# Minibinder mutations against an SOS response-associated peptidase family protein

Target, from an unclassified Vibrio: MNIIDDPLAEAVSAALGLRFFAKTNSNLCPSQQVSVVGRTDYSMHQFELLWGVKPSWANRVIINAQAESVASKPTFSASYISHRVVVPCSGWYEWKEEKGSKQKYLFSDIEDKPLYMAGIALANNQNMVTLTTQPNLQCAAIHHRMPLLLKDSDVDSWLCGSVVQANALLALPYQRELNITTSDPLPQQGFLF

Starting binder: SLAELKRAAEAFMKRYKEVYKEKGGEPDDDFEDLIGHIWGAENEEELEKLYKFIAEGFEMLLQ

Structure prediction before any mutation:
Amino acid sequence: MNIIDDPLAEAVSAALGLRFFAKTNSNLCPSQQVSVVGRTDYSMHQFELLWGVKPSWANRVIINAQAESVASKPTFSASYISHRVVVPCSGWYEWKEEKGSKQKYLFSDIEDKPLYMAGIALANNQNMVTLTTQPNLQCAAIHHRMPLLLKDSDVDSWLCGSVVQANALLALPYQRELNITTSDPLPQQGFLF
Amino acid sequence: SLAELKRAAEAFMKRYKEVYKEKGGEPDDDFEDLIGHIWGAENEEELEKLYKFIAEGFEMLLQ
């Protein structure tokens, strides 16, 4: 994930009506702590949760839950019912292999507004996983999944609403235009030798 | 070099996926996504933290 504090923290604080603090990390990965917004006592609150979980029964690490099954899978269903979170971020990355090289793509809001990734807290609210969904048309050209992104106006329903309200959000396509950039340099071949 | 460490970590992740399947697991998109994060590591410290996190899952698999 891409976290750029100025302007993320201020924009999220204004949009959600809480004091949100972020540390800039342009390459936030699984195994790292991430600033999330969750519910405590029917109000929004910021938490620091570790991205990813290592359940002993699974013999693996888990970093995502599929939105299509999160409500029904035993691993996720309890957390989905009562421990929904969002990850405010500036963008996210996907990697695609093209012509024998690995291309890095950054997705962000076209107007540089915050993105709100849906997630759930696990392991006694110490860990979190992000939700993934079917890609929209923009993202489908690059990757077969995308994060479940929420509008800022839907964050309260996701965090503090009923399971019925949350279920309605699981299937909503993200309709805002995304900015997609690549970090690939110009070819080193040619006139610079 | 970072590039050499990334290739080694990717190879390890692919082997981990194979062992997971051999023991009756059903790999999902997380294995590919973790490989993406390996490629995206910007320095050896980031790569080592991510690799350690993944490798702890292997310890449970290899009991």

All structures and binding changes here are computed predictions, not measurements.

## Y20I

Binder Tyr20, in helix 1, rests against target Arg60. The Y20I variant shows poorer predicted binding than the starting design. Ile20 makes no steady contact, and binder Phe53 and Glu56 lose their hold on target Lys54. Isoleucine is probably too short to replace the ring beside the arginine.

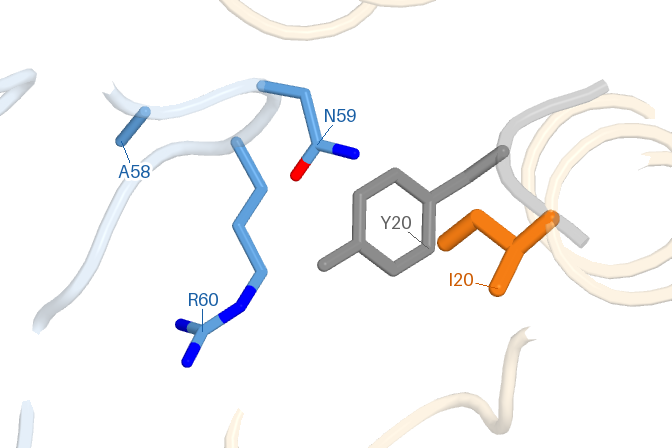
Y20I near target Ala58, Asn59 and Arg60, with the old side chain gray, the new one orange and target residues blue. The close-ups each come from a single predicted structure, whose polar contacts are dashed; the text counts only contacts that most of the models share.

## Y16D, W39F and F53Y

Binder Tyr16 hydrogen-bonds to target Arg60's backbone, Trp39 lies against target Trp95 and Lys102, and Phe53 covers the target patch around Gly52 and Val61. With these mutations in place, predicted binding falls sharply. The binder shifts: Asp16 meets Asn59 instead, Phe39 keeps only Lys102, and Tyr53 hydrogen-bonds to the target backbone at Trp51 and Gly52. Lost aromatic packing may outweigh the new bonds, though no single mutation can be blamed.

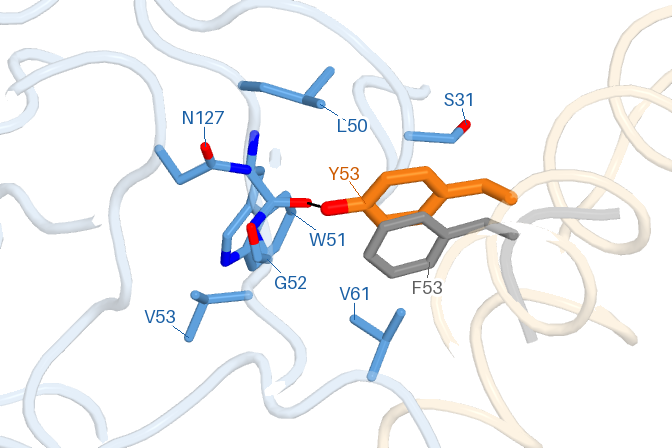
F53Y with target Ser31, Trp51, Gly52 and Val61.

## A41M

Binder Ala41, in the loop after helix 2, grazes target Asn27. Predicted binding by the A41M variant resembles that of the starting design, which is retained. Met41 reaches target Cys29 while binder Glu42 leaves Asn27, perhaps an even trade.

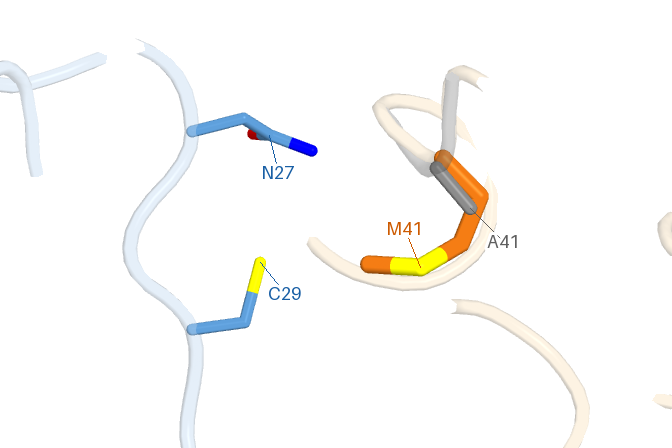
A41M with target Asn27 and Cys29.

## E26P and Q63H

Binder loop residue Glu26 only brushes target Arg60, and terminal Gln63 has no steady partner. This candidate shows poorer predicted binding. Neither new residue engages the target, and contact changes elsewhere are mixed, leaving the decline unexplained.

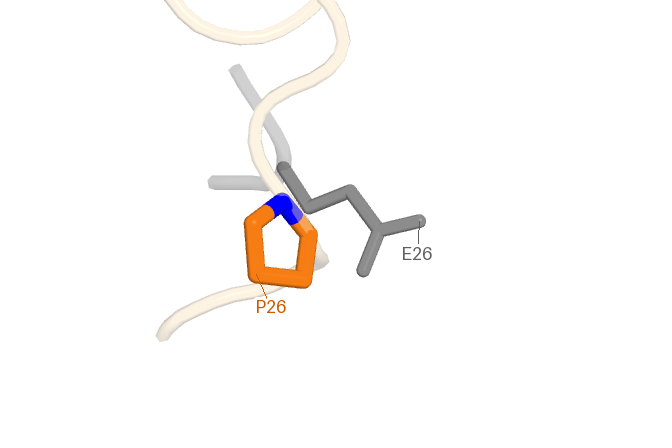
E26P, with no target residue close enough to draw.

## L61A

Binder Leu61, late in helix 3, leans on target Asn59. With L61A in place, predicted binding stays about level, and the starting design is kept. Ala61 hardly reaches Asn59, while binder His37 and Phe58 pick up target Cys29 and Arg60, respectively. The leucine's contact appears dispensable.

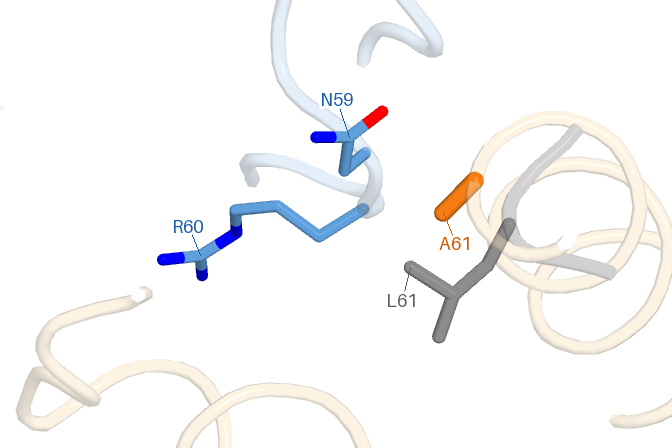
L61A with target Asn59 and Arg60.

## G36N and E46Q

Binder Gly36, in helix 2, skims target Trp95, and Glu46, in helix 3, hydrogen-bonds to target Asn27. Predicted binding by this candidate surpasses that of the starting design, making it the best design so far.

Asn36 lies against Trp95 and hydrogen-bonds to target Lys102, while Gln46 keeps the Asn27 bond. Binder Glu32 gains a salt bridge to Lys102, although Trp39 loses both Trp95 and Lys102. An amide plausibly suits the space between a ring and a lysine, but neither mutation is tested alone.

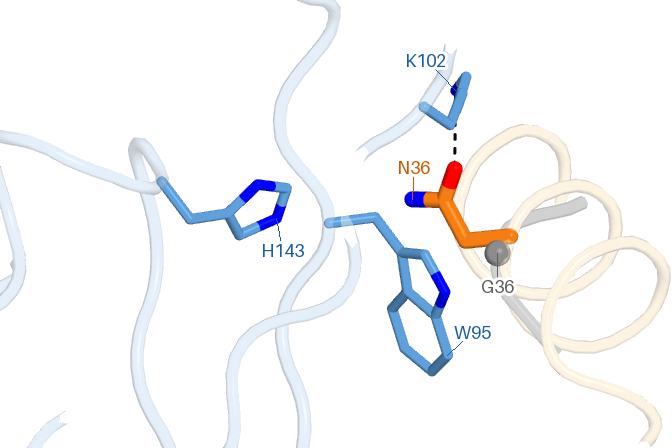
G36N with target Trp95, Lys102 and His143.

## Y16K and L50P

Binder Tyr16 now contacts target Arg60 and Val61, hydrogen-bonding to the latter's backbone, and binder Leu50 sits against target Pro30. The double variant shows much poorer predicted binding. Lys16 finds no steady partner, and Pro50 touches target Cys29 instead. Likely costs include the lost ring, a positive charge near Arg60, and a proline disrupting helix 3.

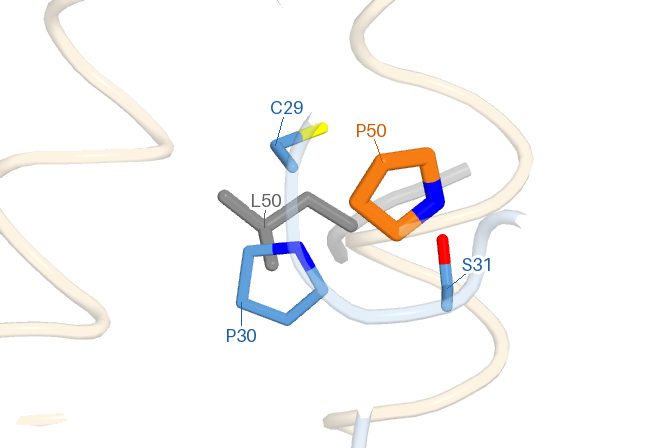
L50P with target Cys29, Pro30 and Ser31.

## A41Q and F53E

Binder Ala41 grazes target Asn27, while Phe53 spans target Ser31, Gly52, Val53, Lys54 and Val61. With both mutations in place, predicted binding falls. Gln41 reaches target Cys29, and Glu53 retains only Ser31. Since methionine at 41 makes the same contact harmlessly, the likelier cause is a carboxylate replacing a broadly packed ring.

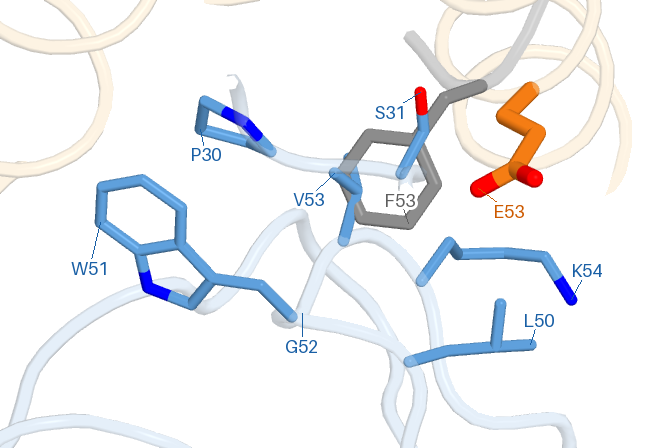
F53E with target Ser31, Gly52, Val53 and Lys54.

## D30Y and N36L

Binder Asp30, in helix 2, forms a salt bridge with target Arg60 and hydrogen bonds with target Ile63 and Asn64. Binder Asn36 engages target Trp95 and Lys102. Predicted binding by this candidate trails far behind the best design so far. Tyr30 touches Arg60 and bonds to target Val61's backbone but loses the aspartate's polar network. Leu36 keeps Trp95 without bonding to Lys102. Added bulk apparently cannot replace these polar links.

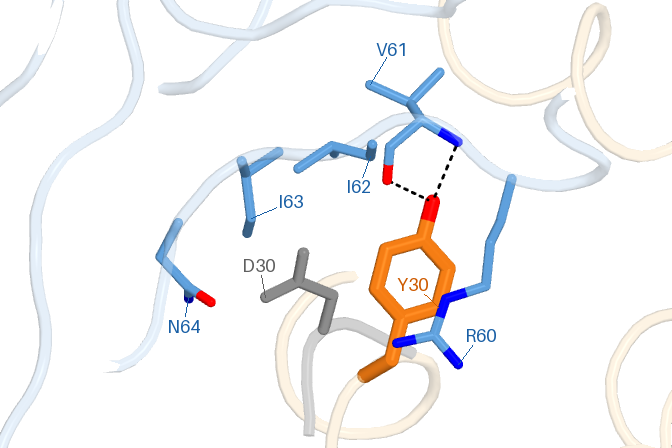
D30Y with target Arg60, Val61, Ile63 and Asn64.

## L34V

Binder Leu34, in helix 2, nestles against target Pro30, Val61 and Ile63. The L34V variant shows poorer predicted binding. Val34 reaches only Ile63, suggesting that this hydrophobic patch needs leucine's extra length.

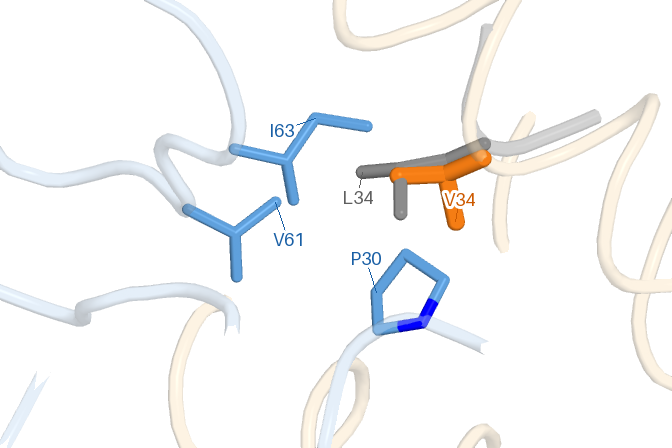
L34V with target Pro30, Val61 and Ile63.

## K49S

Binder Lys49, in helix 3, makes only glancing contact with target Ser31. With K49S in place, predicted binding rises, and this becomes the best design so far. Ser49 hydrogen-bonds to Ser31 through both backbone and side chain. A small hydroxyl group probably fits this close approach better than a long, flexible lysine.

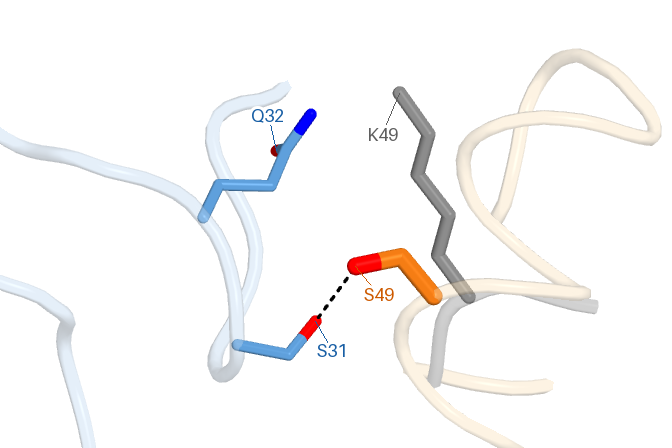
K49S with target Ser31 and Gln32.

## E32Y

Binder Glu32, in helix 2, forms a salt bridge with target Lys102. Predicted binding by the E32Y variant trails that of the best design so far. Tyr32 has no steady partner, and binder Ser49 and Tyr16 also lose hydrogen bonds. The lysine seems to favor a negative charge here.

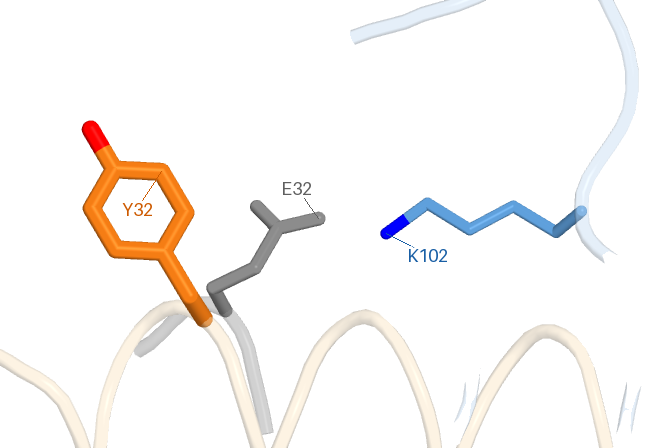
E32Y with target Lys102.

## W39Y and K52E

In the best design so far, neither binder Trp39 (helix 2) nor Lys52 (helix 3) steadily touches the target. This candidate shows essentially unchanged predicted binding and is not carried forward. Tyr39 settles against target Trp95 and Lys102, while Glu52 stays unengaged. The contacts do not explain why the added packing brings no gain.

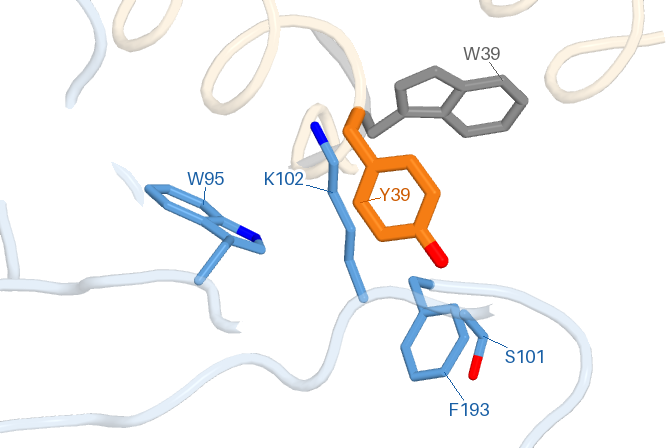
W39Y with target Trp95, Ser101 and Lys102.

## Q46M and S49R

Binder Gln46 hydrogen-bonds to target Asn27, and Ser49 to target Ser31. With Q46M and S49R in place, predicted binding falls. Met46 only brushes Asn27 and its neighbors, while Arg49 lies against target Ser31 and Gln32. Both positions lose their hydrogen bonds, which probably accounts for the decline.

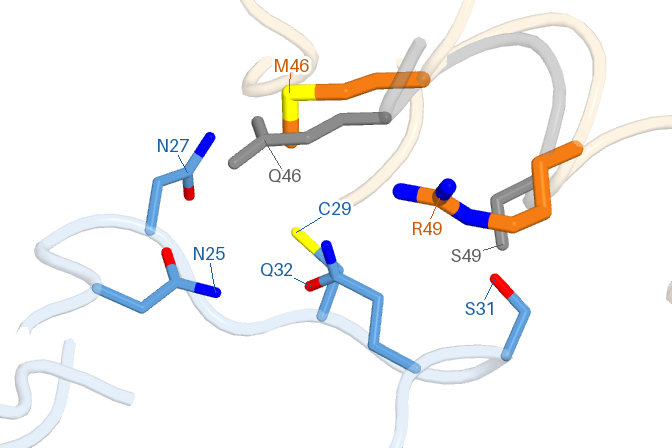
Q46M and S49R with target Asn27, Cys29, Ser31 and Gln32.

## A9L, W39Y and M60A

Binder Ala9 (helix 1) and Trp39 lack steady target contacts, while Met60 (helix 3) rests on target Lys54 and Ser56. Predicted binding by this candidate surpasses that of the best design so far, and all three mutations are kept.

Tyr39 meets target Trp95 and Lys102, this time also hydrogen-bonding to the lysine's backbone. Leu9 stays unengaged, and Ala60 only skims the target. Binder Tyr16 gains a bond to target Asn59's backbone, while Glu56 loses its Lys54 salt bridge. The new bonds may help, but W39Y with K52E gives no gain, so tyrosine alone cannot be credited.

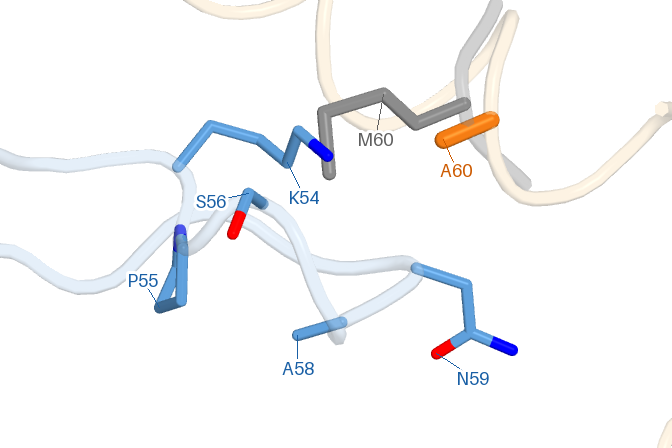
M60A with target Lys54, Ser56, Ala58 and Asn59.

## Y20L, Y39H and G40A

Binder Tyr20 rests against target Arg60, Tyr39 engages target Trp95 and Lys102, and Gly40's backbone hydrogen-bonds to target Asn27. The triple variant shows poorer predicted binding. Ala40 preserves its bond, but His39 disengages and Leu20 scarcely reaches Arg60. Binder Asp30 also loses its Arg60 salt bridge. Losing the tyrosines is the likelier cost, consistent with Y20I.

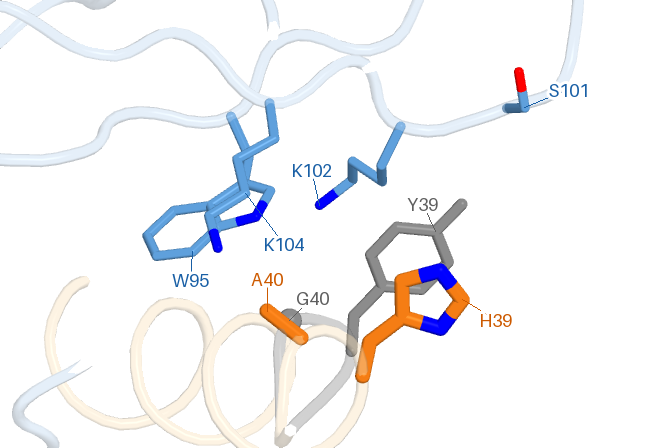
G40A and Y39H with target Trp95, Lys102 and Lys104.

## D28Y, D30H and S49L

Binder Asp28, in the loop before helix 2, and Asp30 both form salt bridges with target Arg60, while Ser49 bonds to target Ser31. With these mutations in place, predicted binding falls steeply. Tyr28 merely lies against Arg60, and Leu49 retains only its backbone bond. His30 preserves the hydrogen bonds to target Ile63 and Asn64 but not the salt bridge. Together with D30Y, this suggests that charge pairing with Arg60 matters.

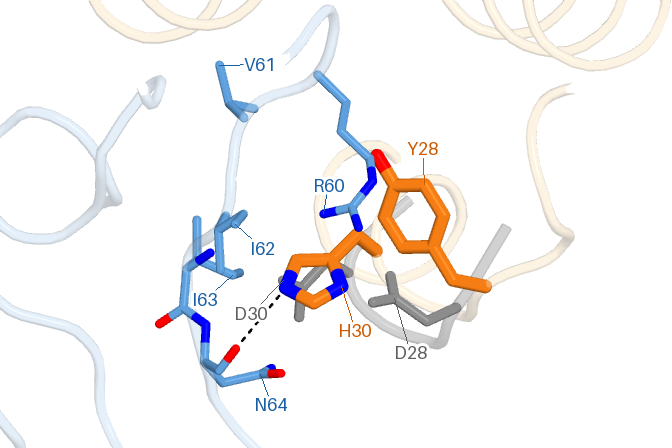
D30H and D28Y with target Arg60, Ile63 and Asn64.

## D29K and E56D

Binder Asp29, in helix 2, hydrogen-bonds to target His144, and Glu56 lies along target Lys54. Predicted binding by this candidate trails that of the best design so far. Lys29 trades His144 for a salt bridge to target Glu94 and contact with His143 and Arg145, while the shorter Asp56 hardly reaches Lys54. Binder Glu32 and Tyr39 lose their polar links to target Lys102, which may outweigh the new bridge.

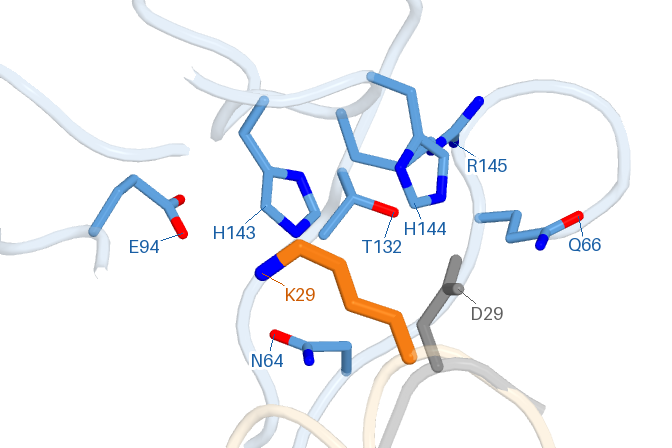
D29K with target Glu94, His143, His144 and Arg145.

## What the predictions favor

The best design overall carries A9L, G36N, W39Y, E46Q, K49S and M60A. Its modelled interface is confident, and its predicted binding is far better than the starting design's.

Final binder: SLAELKRALEAFMKRYKEVYKEKGGEPDDDFEDLINHIYGAENEEQLESLYKFIAEGFEALLQ

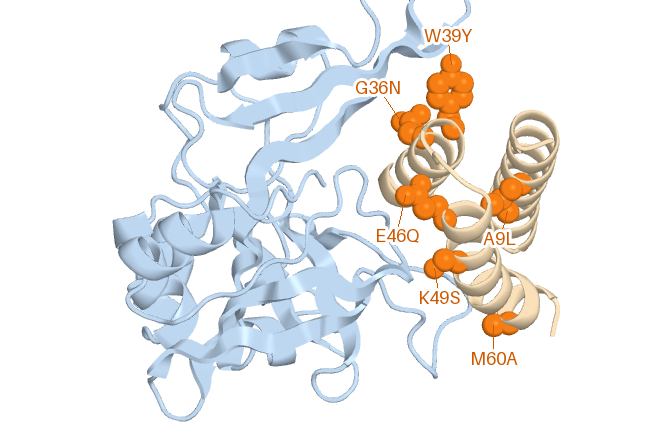
The final complex, with the target pale blue, the binder pale orange and the mutated side chains as orange spheres.

Around target Asn59 to Asn64, the predictions favor acidic residues at binder positions 28 and 30, which pair with Arg60, and tyrosines at 16 and 20. The target surface around Pro30, Val61 and Ile63 favors substantial hydrophobic side chains: Leu34, Leu50 and Phe53.

Target Lys102 and Trp95 are well served by binder Glu32, Asn36 and Tyr39. Target Asn27 and Ser31 suit hydrogen-bonding partners, with an amide at binder position 46 and a small hydroxyl at 49. Single mutations at binder positions 41 and 61 make little predicted difference.

The predictions argue against removing the acids facing Arg60 or Lys102, shortening Leu34, and replacing Tyr20 with an aliphatic residue. Charge at 16 or 53, proline at 50 and bulk at 49 also look unfavorable, though that evidence comes from combined mutations.